# Shaping a minibinder against a PTS EIIB domain

A protein surface that mixes greasy and polar groups poses a chemical problem: a binder must bury the former without stranding the latter away from water. The site here, built largely from loops, was such a surface. It belonged to a PTS EIIB type-3 domain-containing protein from Bacillota, and the binder had 74 residues. All structures were predicted, and every verdict on binding was computed from those models rather than measured.

Target sequence: MKEVLLLCNAGMSSSMIAKKITELLQKKGEDINVTSTTAMANESLFDEKHYDLLLISPQVRMLFNDIKKIADQNNSNIAQVTFDAYAPTPIALEKLSKIILENI

Starting binder: GFSEDLLDLFVEAFEVEGIIEEPPEFFINFFLNDFGMTEEFLQRMLREFREQNPPPTPEDFDRFFARVLEEHFQ

Computed backbone of the complex, before any changes:
Amino acid sequence: MKEVLLLCNAGMSSSMIAKKITELLQKKGEDINVTSTTAMANESLFDEKHYDLLLISPQVRMLFNDIKKIADQNNSNIAQVTFDAYAPTPIALEKLSKIILENI
Amino acid sequence: GFSEDLLDLFVEAFEVEGIIEEPPEFFINFFLNDFGMTEEFLQRMLREFREQNPPPTPEDFDRFFARVLEEHFQ
Repeated sequence: MKEVLLLCNAGMSSSMIAKKITELLQKKGEDINVTSTTAMANESLFDEKHYDLLLISPQVRMLFNDIKKIADQNNSNIAQVTFDAYAPTPIALEKLSKIILENI
Repeated sequence: GFSEDLLDLFVEAFEVEGIIEEPPEFFINFFLNDFGMTEEFLQRMLREFREQNPPPTPEDFDRFFARVLEEHFQ
């Protein structure tokens, strides 16, 4: 199973997006799990486990380069979620699935 | 919380039952709480969207979402 971490602000809706995209990927036959957490530009992101891909939400896009350094140090890929892919709608979730599959 | 006027504008713009799975309140809170938008900003975006579009499709809702985020983050 591949593990993806969605990095967001302290908002509650990112867990809904993570749940819906996990369900979509599993329906597509992909063995990928997406969870979310508050973005931090430090090593604690990997304290619990390894992540194969970090997703940077639009709200925390300014942290991309800092988090990329940490991802590189931990052999994790990283991708920026575009504005049109960050919504709990079917069209946006399809776009998010493409971002995940292209970068994992 | 948000005003009843904002809810009415959102429902009027999208007729959301056939387009999205979540209730309108979820999306309003998504914009206000997760992105920190003001009610005034979201009302303006909804009014502009209504002026430019006939009854919405799922693609119209997705386009509105993207446009609101792009405007907020510019």

Each round applied several changes to the parent sequence, the best design up to that point. Changed residues always belong to the binder.

## Round 1: Pro58 to Glu, Asp62 to Arg, Phe73 to Leu

These three helix 4 changes gave a poorer predicted binder and were dropped. Neither the starting design nor the variant could be placed reliably on the target, so no contacts could explain the difference.

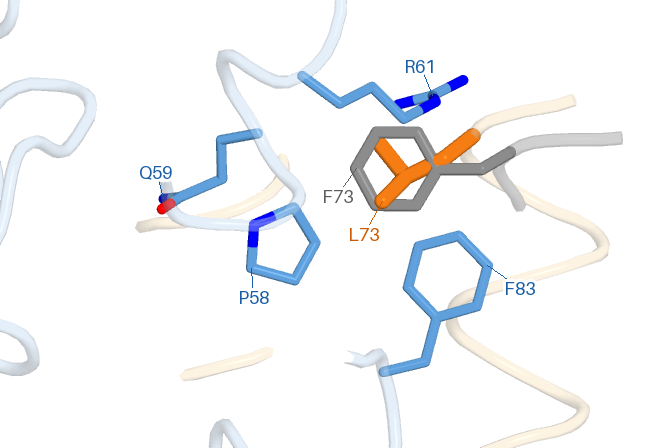
Phe73 to Leu is shown near target Gln59, Arg61 and Phe83, with the old side chain gray, the new one orange and target residues blue. Throughout, dashed lines are the polar contacts of just the one model drawn; some don't hold up in repeat predictions, and the text doesn't count them.

## Round 2: Glu22 to Lys, Phe26 to Leu, Glu59 to Asp

This variant was predicted to bind more weakly and was set aside. It reversed a loop charge, removed a helix 2 ring and shortened a helix 4 acid, but its position on the target remained uncertain.

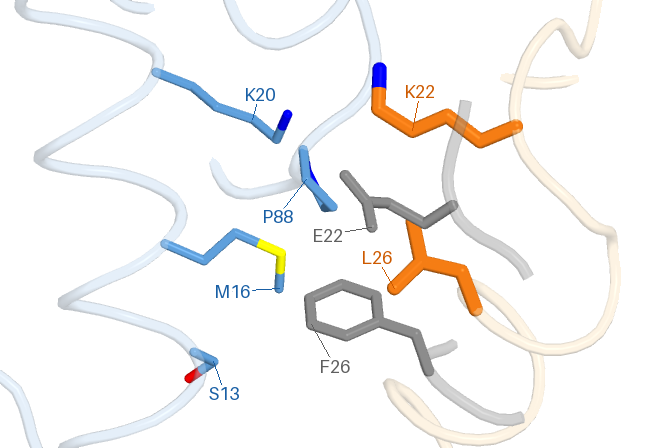
Phe26 to Leu and Glu22 to Lys are shown with target Ser13, Met16, Lys20 and Pro88.

## Round 3: Phe27 to Arg, Phe30 to Leu, Glu59 to Tyr, Glu70 to Tyr

The combination was computed to be unfavorable, leaving the starting design as the parent sequence. Helix 2 lost two rings and helix 4 gained two, again without a trustworthy model of the complex.

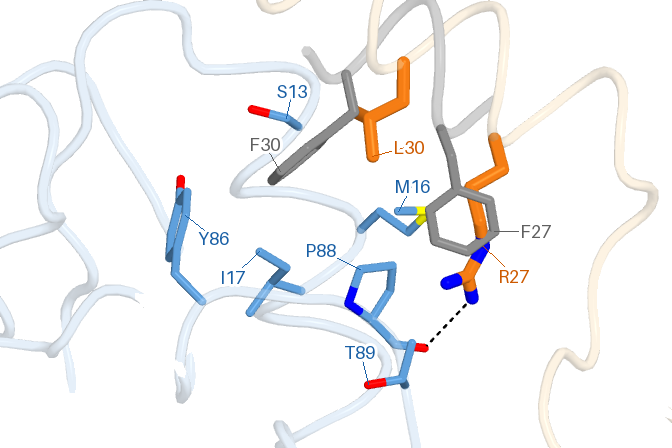
Phe30 to Leu and Phe27 to Arg are shown with target Met16, Ile17, Pro88 and Thr89.

## Round 4: Phe27 to Tyr, Phe35 to Gln, Pro55 to Asn, Phe61 to His

The result was a far better predicted binder, and it became the parent sequence. A well-defined complex appeared for the first time. On binder helix 2, Tyr27 lay against target Pro88 and Thr89, while Gln35 hydrogen-bonded to target Gln59. The binder's loop residue Asn55 and helix 4 residue His61 made no lasting contact.

An amide can form directional hydrogen bonds that a phenyl ring cannot, so Gln35 may have helped fix the orientation, although its share could not be separated from the others.

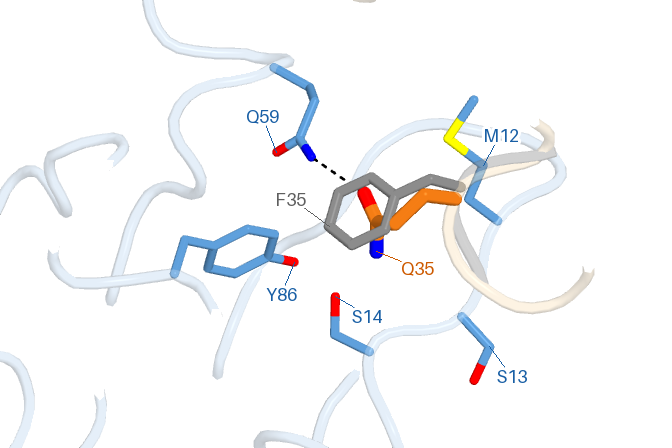
Phe35 to Gln is shown with target Ser13, Gln59 and Tyr86, with the old binder laid onto the new pose.

## Round 5: Ala13 to Ile, Gly36 to Met, His61 to Met

Predicted binding tightened, and all three changes were kept. Binder Gly36, in the loop after helix 2, had offered the target nothing; Met36 reached target Met12, pairing two flexible, nonpolar side chains. Binder Met61 grazed target Thr89, and position 13 in helix 1 stayed outside the interface.

Binder Asp34 also gained a backbone-to-backbone hydrogen bond with target Ser13, whose backbone now bonded to binder Gln35 too. The new packing may have steadied this polar cluster.

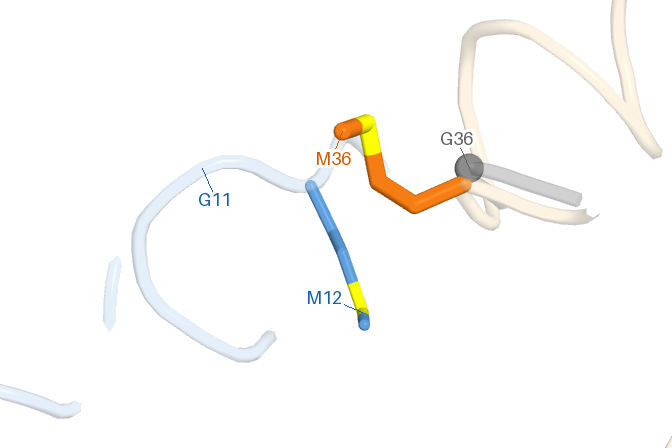
Gly36 to Met is shown beside target Gly11 and Met12.

## Round 6: Pro58 to Gln, Glu59 to Tyr, Asp62 to Ala

This helix 4 set was computed to be favorable and was carried forward. Binder Pro58 and Glu59 had only brushed target Ile91, whereas Gln58 and Tyr59 settled against it. Binder Ala62 kept the Ile91 contact but gave up the salt bridge from Asp62 to target Lys95. Binder Ala66 gained contact with target Phe83.

Surrounding an isoleucine with uncharged groups plausibly outweighed the salt bridge, since exposed ion pairs often contribute little. Tyr59 had also appeared in round 3, where it came with different changes and no reliable complex.

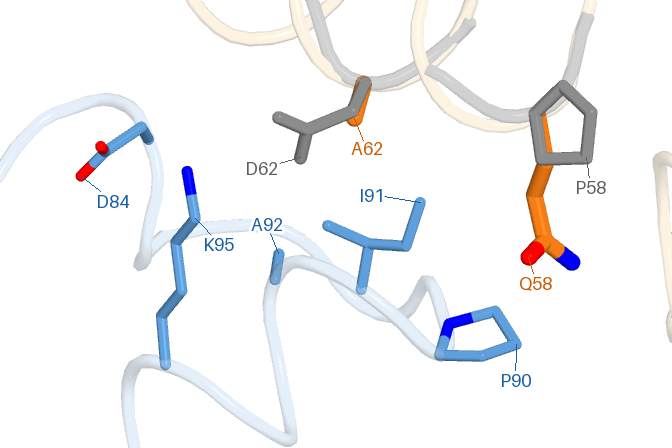
Asp62 to Ala and Pro58 to Gln are shown around target Pro90, Ile91 and Lys95.

## Round 7: Ile20 to Leu, Phe31 to Leu, Arg63 to Glu

A better predicted binder emerged and replaced the parent sequence. These positions, in a loop, helix 2 and helix 4 respectively, had no steady contact with the target before or after, and binder Ala66 lost its contact with target Phe83. The contacts therefore did not explain the gain.

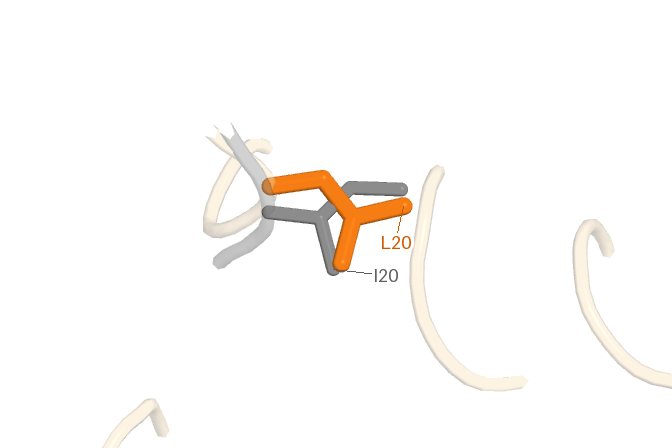
Ile20 to Leu is shown, with no target residue close enough to be drawn.

## Round 8: Gln58 to Asn, Met61 to Ala, Glu70 to Val

With these helix 4 changes, the design was predicted to bind far more weakly and was discarded. Binder Asn58 still met target Ile91, and Val70, like Glu70, met target Phe83. Ala61 lost the light touch on target Thr89, which binder Leu20 now contacted.

Larger losses lay elsewhere: binder Gln35 left target Tyr86, binder Met36 left target Met12, and the backbone of binder Phe73 lost its hydrogen bond to target Arg61. Smaller side chains, including a valine poorly suited to helices, may have altered how the whole binder sat.

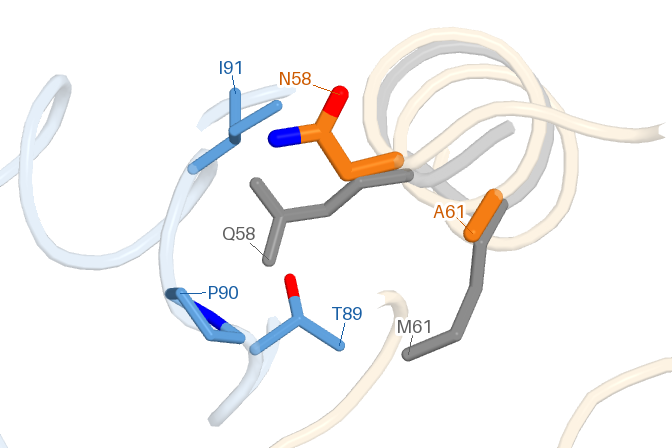
Gln58 to Asn and Met61 to Ala are shown with target Thr89, Pro90 and Ile91.

## Round 9: Met36 to Gly, Ala62 to Asp, Glu63 to Arg

Restoring these three starting residues was computed to be strongly unfavorable, so the parent sequence stood. Binder Asp62 regained its salt bridge to target Lys95, and Arg63 made no contact. Gly36, however, lost target Met12. Binder Asp34 and Gln35 lost their hydrogen bonds to the backbone of target Ser13, and Gln35 also left target Tyr86. This mirrored round 5, supporting the inference that a side chain at 36 helped hold its neighbors in place.

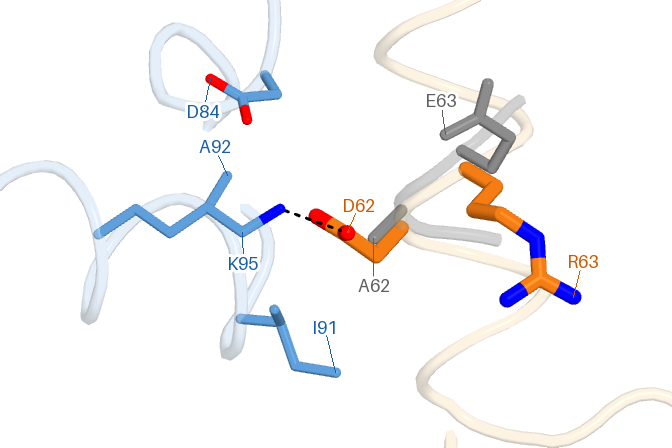
Ala62 to Asp and Glu63 to Arg are shown with target Asp84, Ile91 and Lys95.

## Round 10: Met36 to Gly, Gln58 to Arg, Ala62 to Asp

This design was a much poorer predicted binder and was not kept. Binder Asp62 bridged to target Lys95 and hydrogen-bonded to the backbone of target Ala92, but Arg58 only skimmed target Ile91 and Gly36 again lost target Met12. Binder Gln35 and Leu69 both left target Tyr86, and the bond from binder Phe73 to target Arg61 disappeared. The added polar contacts apparently could not repay so much lost packing.

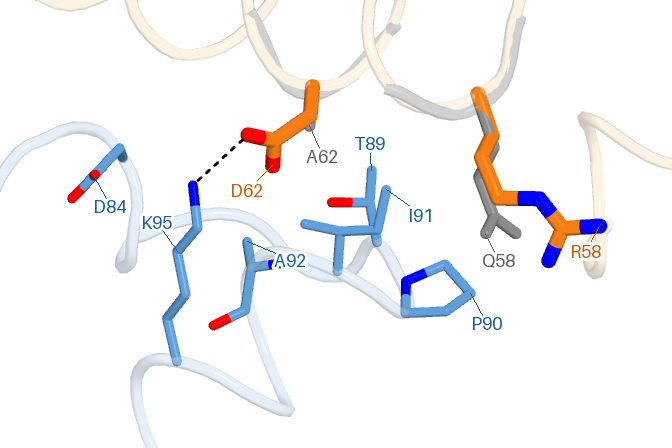
Ala62 to Asp and Gln58 to Arg are shown with target Ile91, Ala92 and Lys95.

## Round 11: Asp5 to Glu, Val16 to Pro, Ile19 to Leu, Thr38 to Ser

The variant was predicted to bind more tightly and became the parent sequence. Binder positions 5 and 16 lay in helix 1, and 19 and 38 in loops. None engaged the target before or after, so any effect was presumably indirect, perhaps through the binder's own fold.

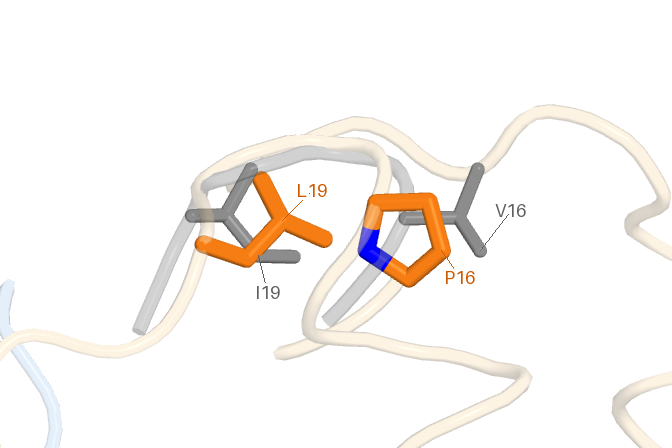
Ile19 to Leu and Val16 to Pro are shown, with no target residue near enough to appear.

## Round 12: Tyr27 to Phe, Phe65 to Met, Glu70 to Pro, Phe73 to Leu

Predicted binding weakened sharply, and the changes were rejected. The complex could no longer be modelled with confidence. In the parent sequence, Tyr27 had touched target Thr89; Phe65, target Ala87 and Thr89; Glu70, target Phe83; and Phe73, target Met12, Gln59 and Phe83. Losing two rings probably cost buried surface, and proline, lacking a backbone NH, could have distorted helix 4.

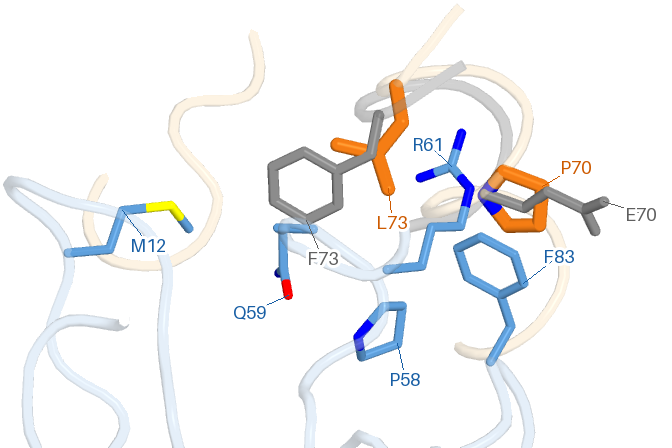
Phe73 to Leu and Glu70 to Pro are shown with target Met12, Gln59, Arg61 and Phe83.

## Round 13: Phe26 to Asp, Tyr27 to Ile, Phe30 to Met, Gln58 to Ile

The computed effect was highly unfavorable, and the parent sequence was retained. Binder Phe26 had covered target Met16, Lys20 and Pro88, but Asp26 merely grazed Met16. Binder Phe30 had spanned target Met16, Ile17, Ala87 and Pro88, while Met30 reached only Ser13 and Pro88. Binder Ile27 contacted target Pro88 instead of Thr89, and Ile58 stayed on target Ile91.

The binder shifted. Its Asp34 found new bonds to the backbone of target Met12 and Ser13, while its Gln35 lost target Tyr86 and the Ser13 bond. Broad rings seemed to cover this nonpolar patch better than their replacements.

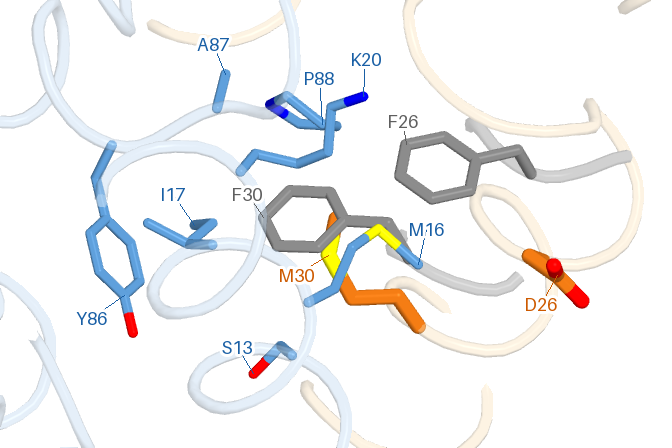
Phe30 to Met and Phe26 to Asp are shown with target Met16, Ile17, Lys20 and Pro88.

## Round 14: Gln35 to Phe, Met36 to Gly, Glu63 to Arg

These reversions made a far poorer predicted binder and were abandoned. Binder Phe35 rested against target Ser13 and Tyr86 but could not replace the hydrogen bonds from Gln35 to target Ser13 and Gln59. Gly36 lost target Met12, and Arg63 remained out of contact.

A few contacts formed, including binder Tyr27 with target Pro88, but binder Asp34 lost its backbone bond to target Ser13, Leu69 left target Tyr86, and Phe73 left target Met12. Because Gly36 came along, the cost of Phe35 alone stayed unknown.

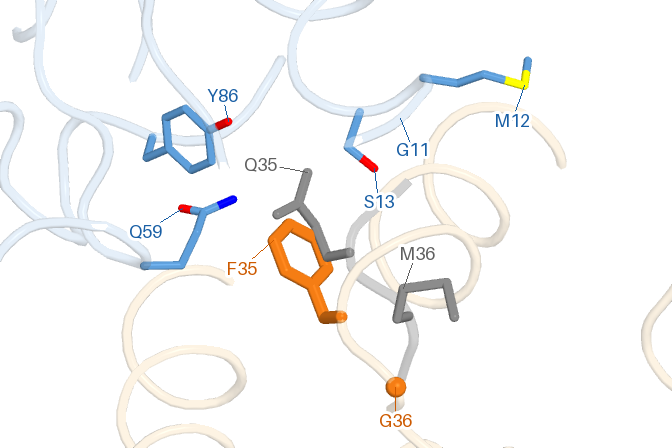
Gln35 to Phe and Met36 to Gly are shown with target Met12, Ser13, Gln59 and Tyr86.

## Round 15: Phe30 to Gly, Met61 to Leu, Ala62 to Asp, Glu70 to Leu

Binding was predicted to be much weaker, so nothing was carried forward. No dependable complex remained. Glycine removed the ring that had spanned four target residues and may also have loosened binder helix 2. That was a plausible cause, though the helix 4 changes, facing target Thr89, Ile91 and Phe83, could have contributed.

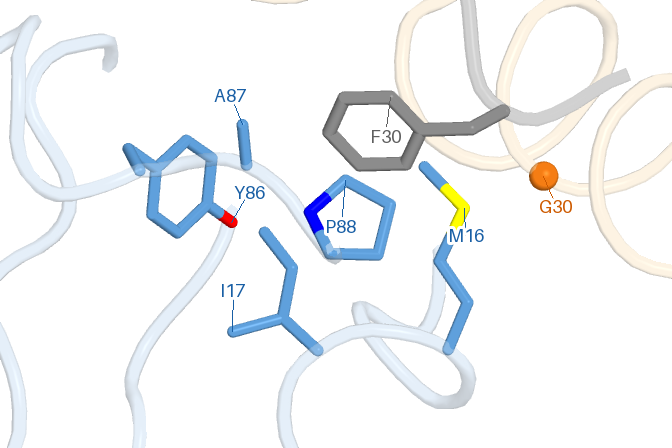
Phe30 to Gly is shown with target Met16, Ile17, Ala87 and Pro88.

## Round 16: Met36 to Phe, Tyr59 to Ile, Phe73 to Arg

The set was computed to be very unfavorable and was dropped. Binder Phe36 kept target Met12 and added Gly11, and Ile59 kept target Ile91. Binder Arg73 still touched target Phe83, but lost Met12, Gln59 and the backbone bond to Arg61, and brought a positive charge close to that arginine. Repulsion was a likely contributor. Binder Asp34 and Gln35 also lost their bonds to target Ser13, suggesting that contact with Met12 alone did not secure them.

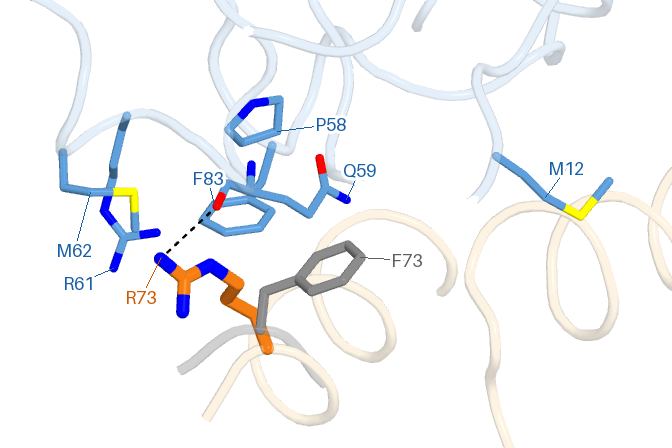
Phe73 to Arg is shown with target Met12, Gln59, Arg61 and Phe83.

## What this target wants from a binder

The best design came from round 11 and combined the changes of rounds 4, 5, 6, 7 and 11. It had a confidently modelled interface and was a far better predicted binder than the start.

Final binder: GFSEELLDLFVEIFEPEGLLEEPPEFYINFLLNDQMMSEEFLQRMLREFREQNPNPTQYDMAEFFARVLEEHFQ

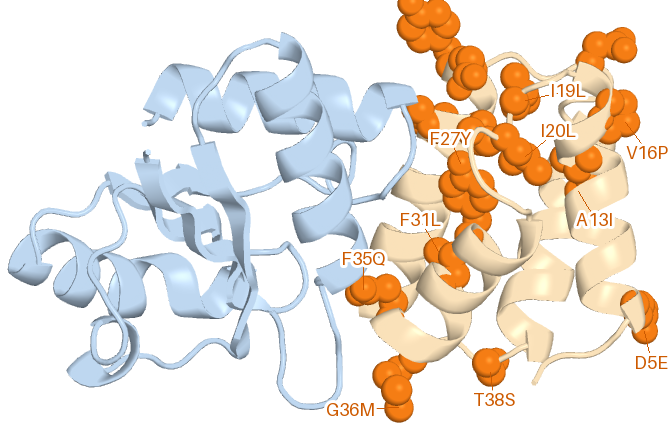
The whole final complex is shown with the target pale blue, the binder pale orange and side chains that differ from the start as orange spheres.

Since changes always came in groups, each preference is an inference. On binder helix 2, the predictions favored aromatic Phe26, Tyr27 and Phe30 over target Met16, Ile17 and Ala87 through Thr89. Next to these, they favored binder Asp34 and Gln35 hydrogen-bonding to the backbone of target Ser13, with Gln35 also bonding to target Gln59, and a flexible, nonpolar Met36 against target Met12. Binder Glu22 added a salt bridge to target Lys20.

On helix 4, they favored uncharged Gln58, Tyr59 and Ala62 around target Ile91. Large nonpolar side chains carried most of the rest: binder Phe65 on target Ala87 and Thr89, Leu69 on target Phe83 and Tyr86, and Phe73 on target Met12, Gln59 and Phe83.

The predictions disfavored sets that stripped away the interface rings, put glycine at binder position 30 or 36, placed proline within helix 4, or set a positive charge beside target Arg61. A salt bridge from binder Asp62 to target Lys95 never made up for the packing lost alongside it.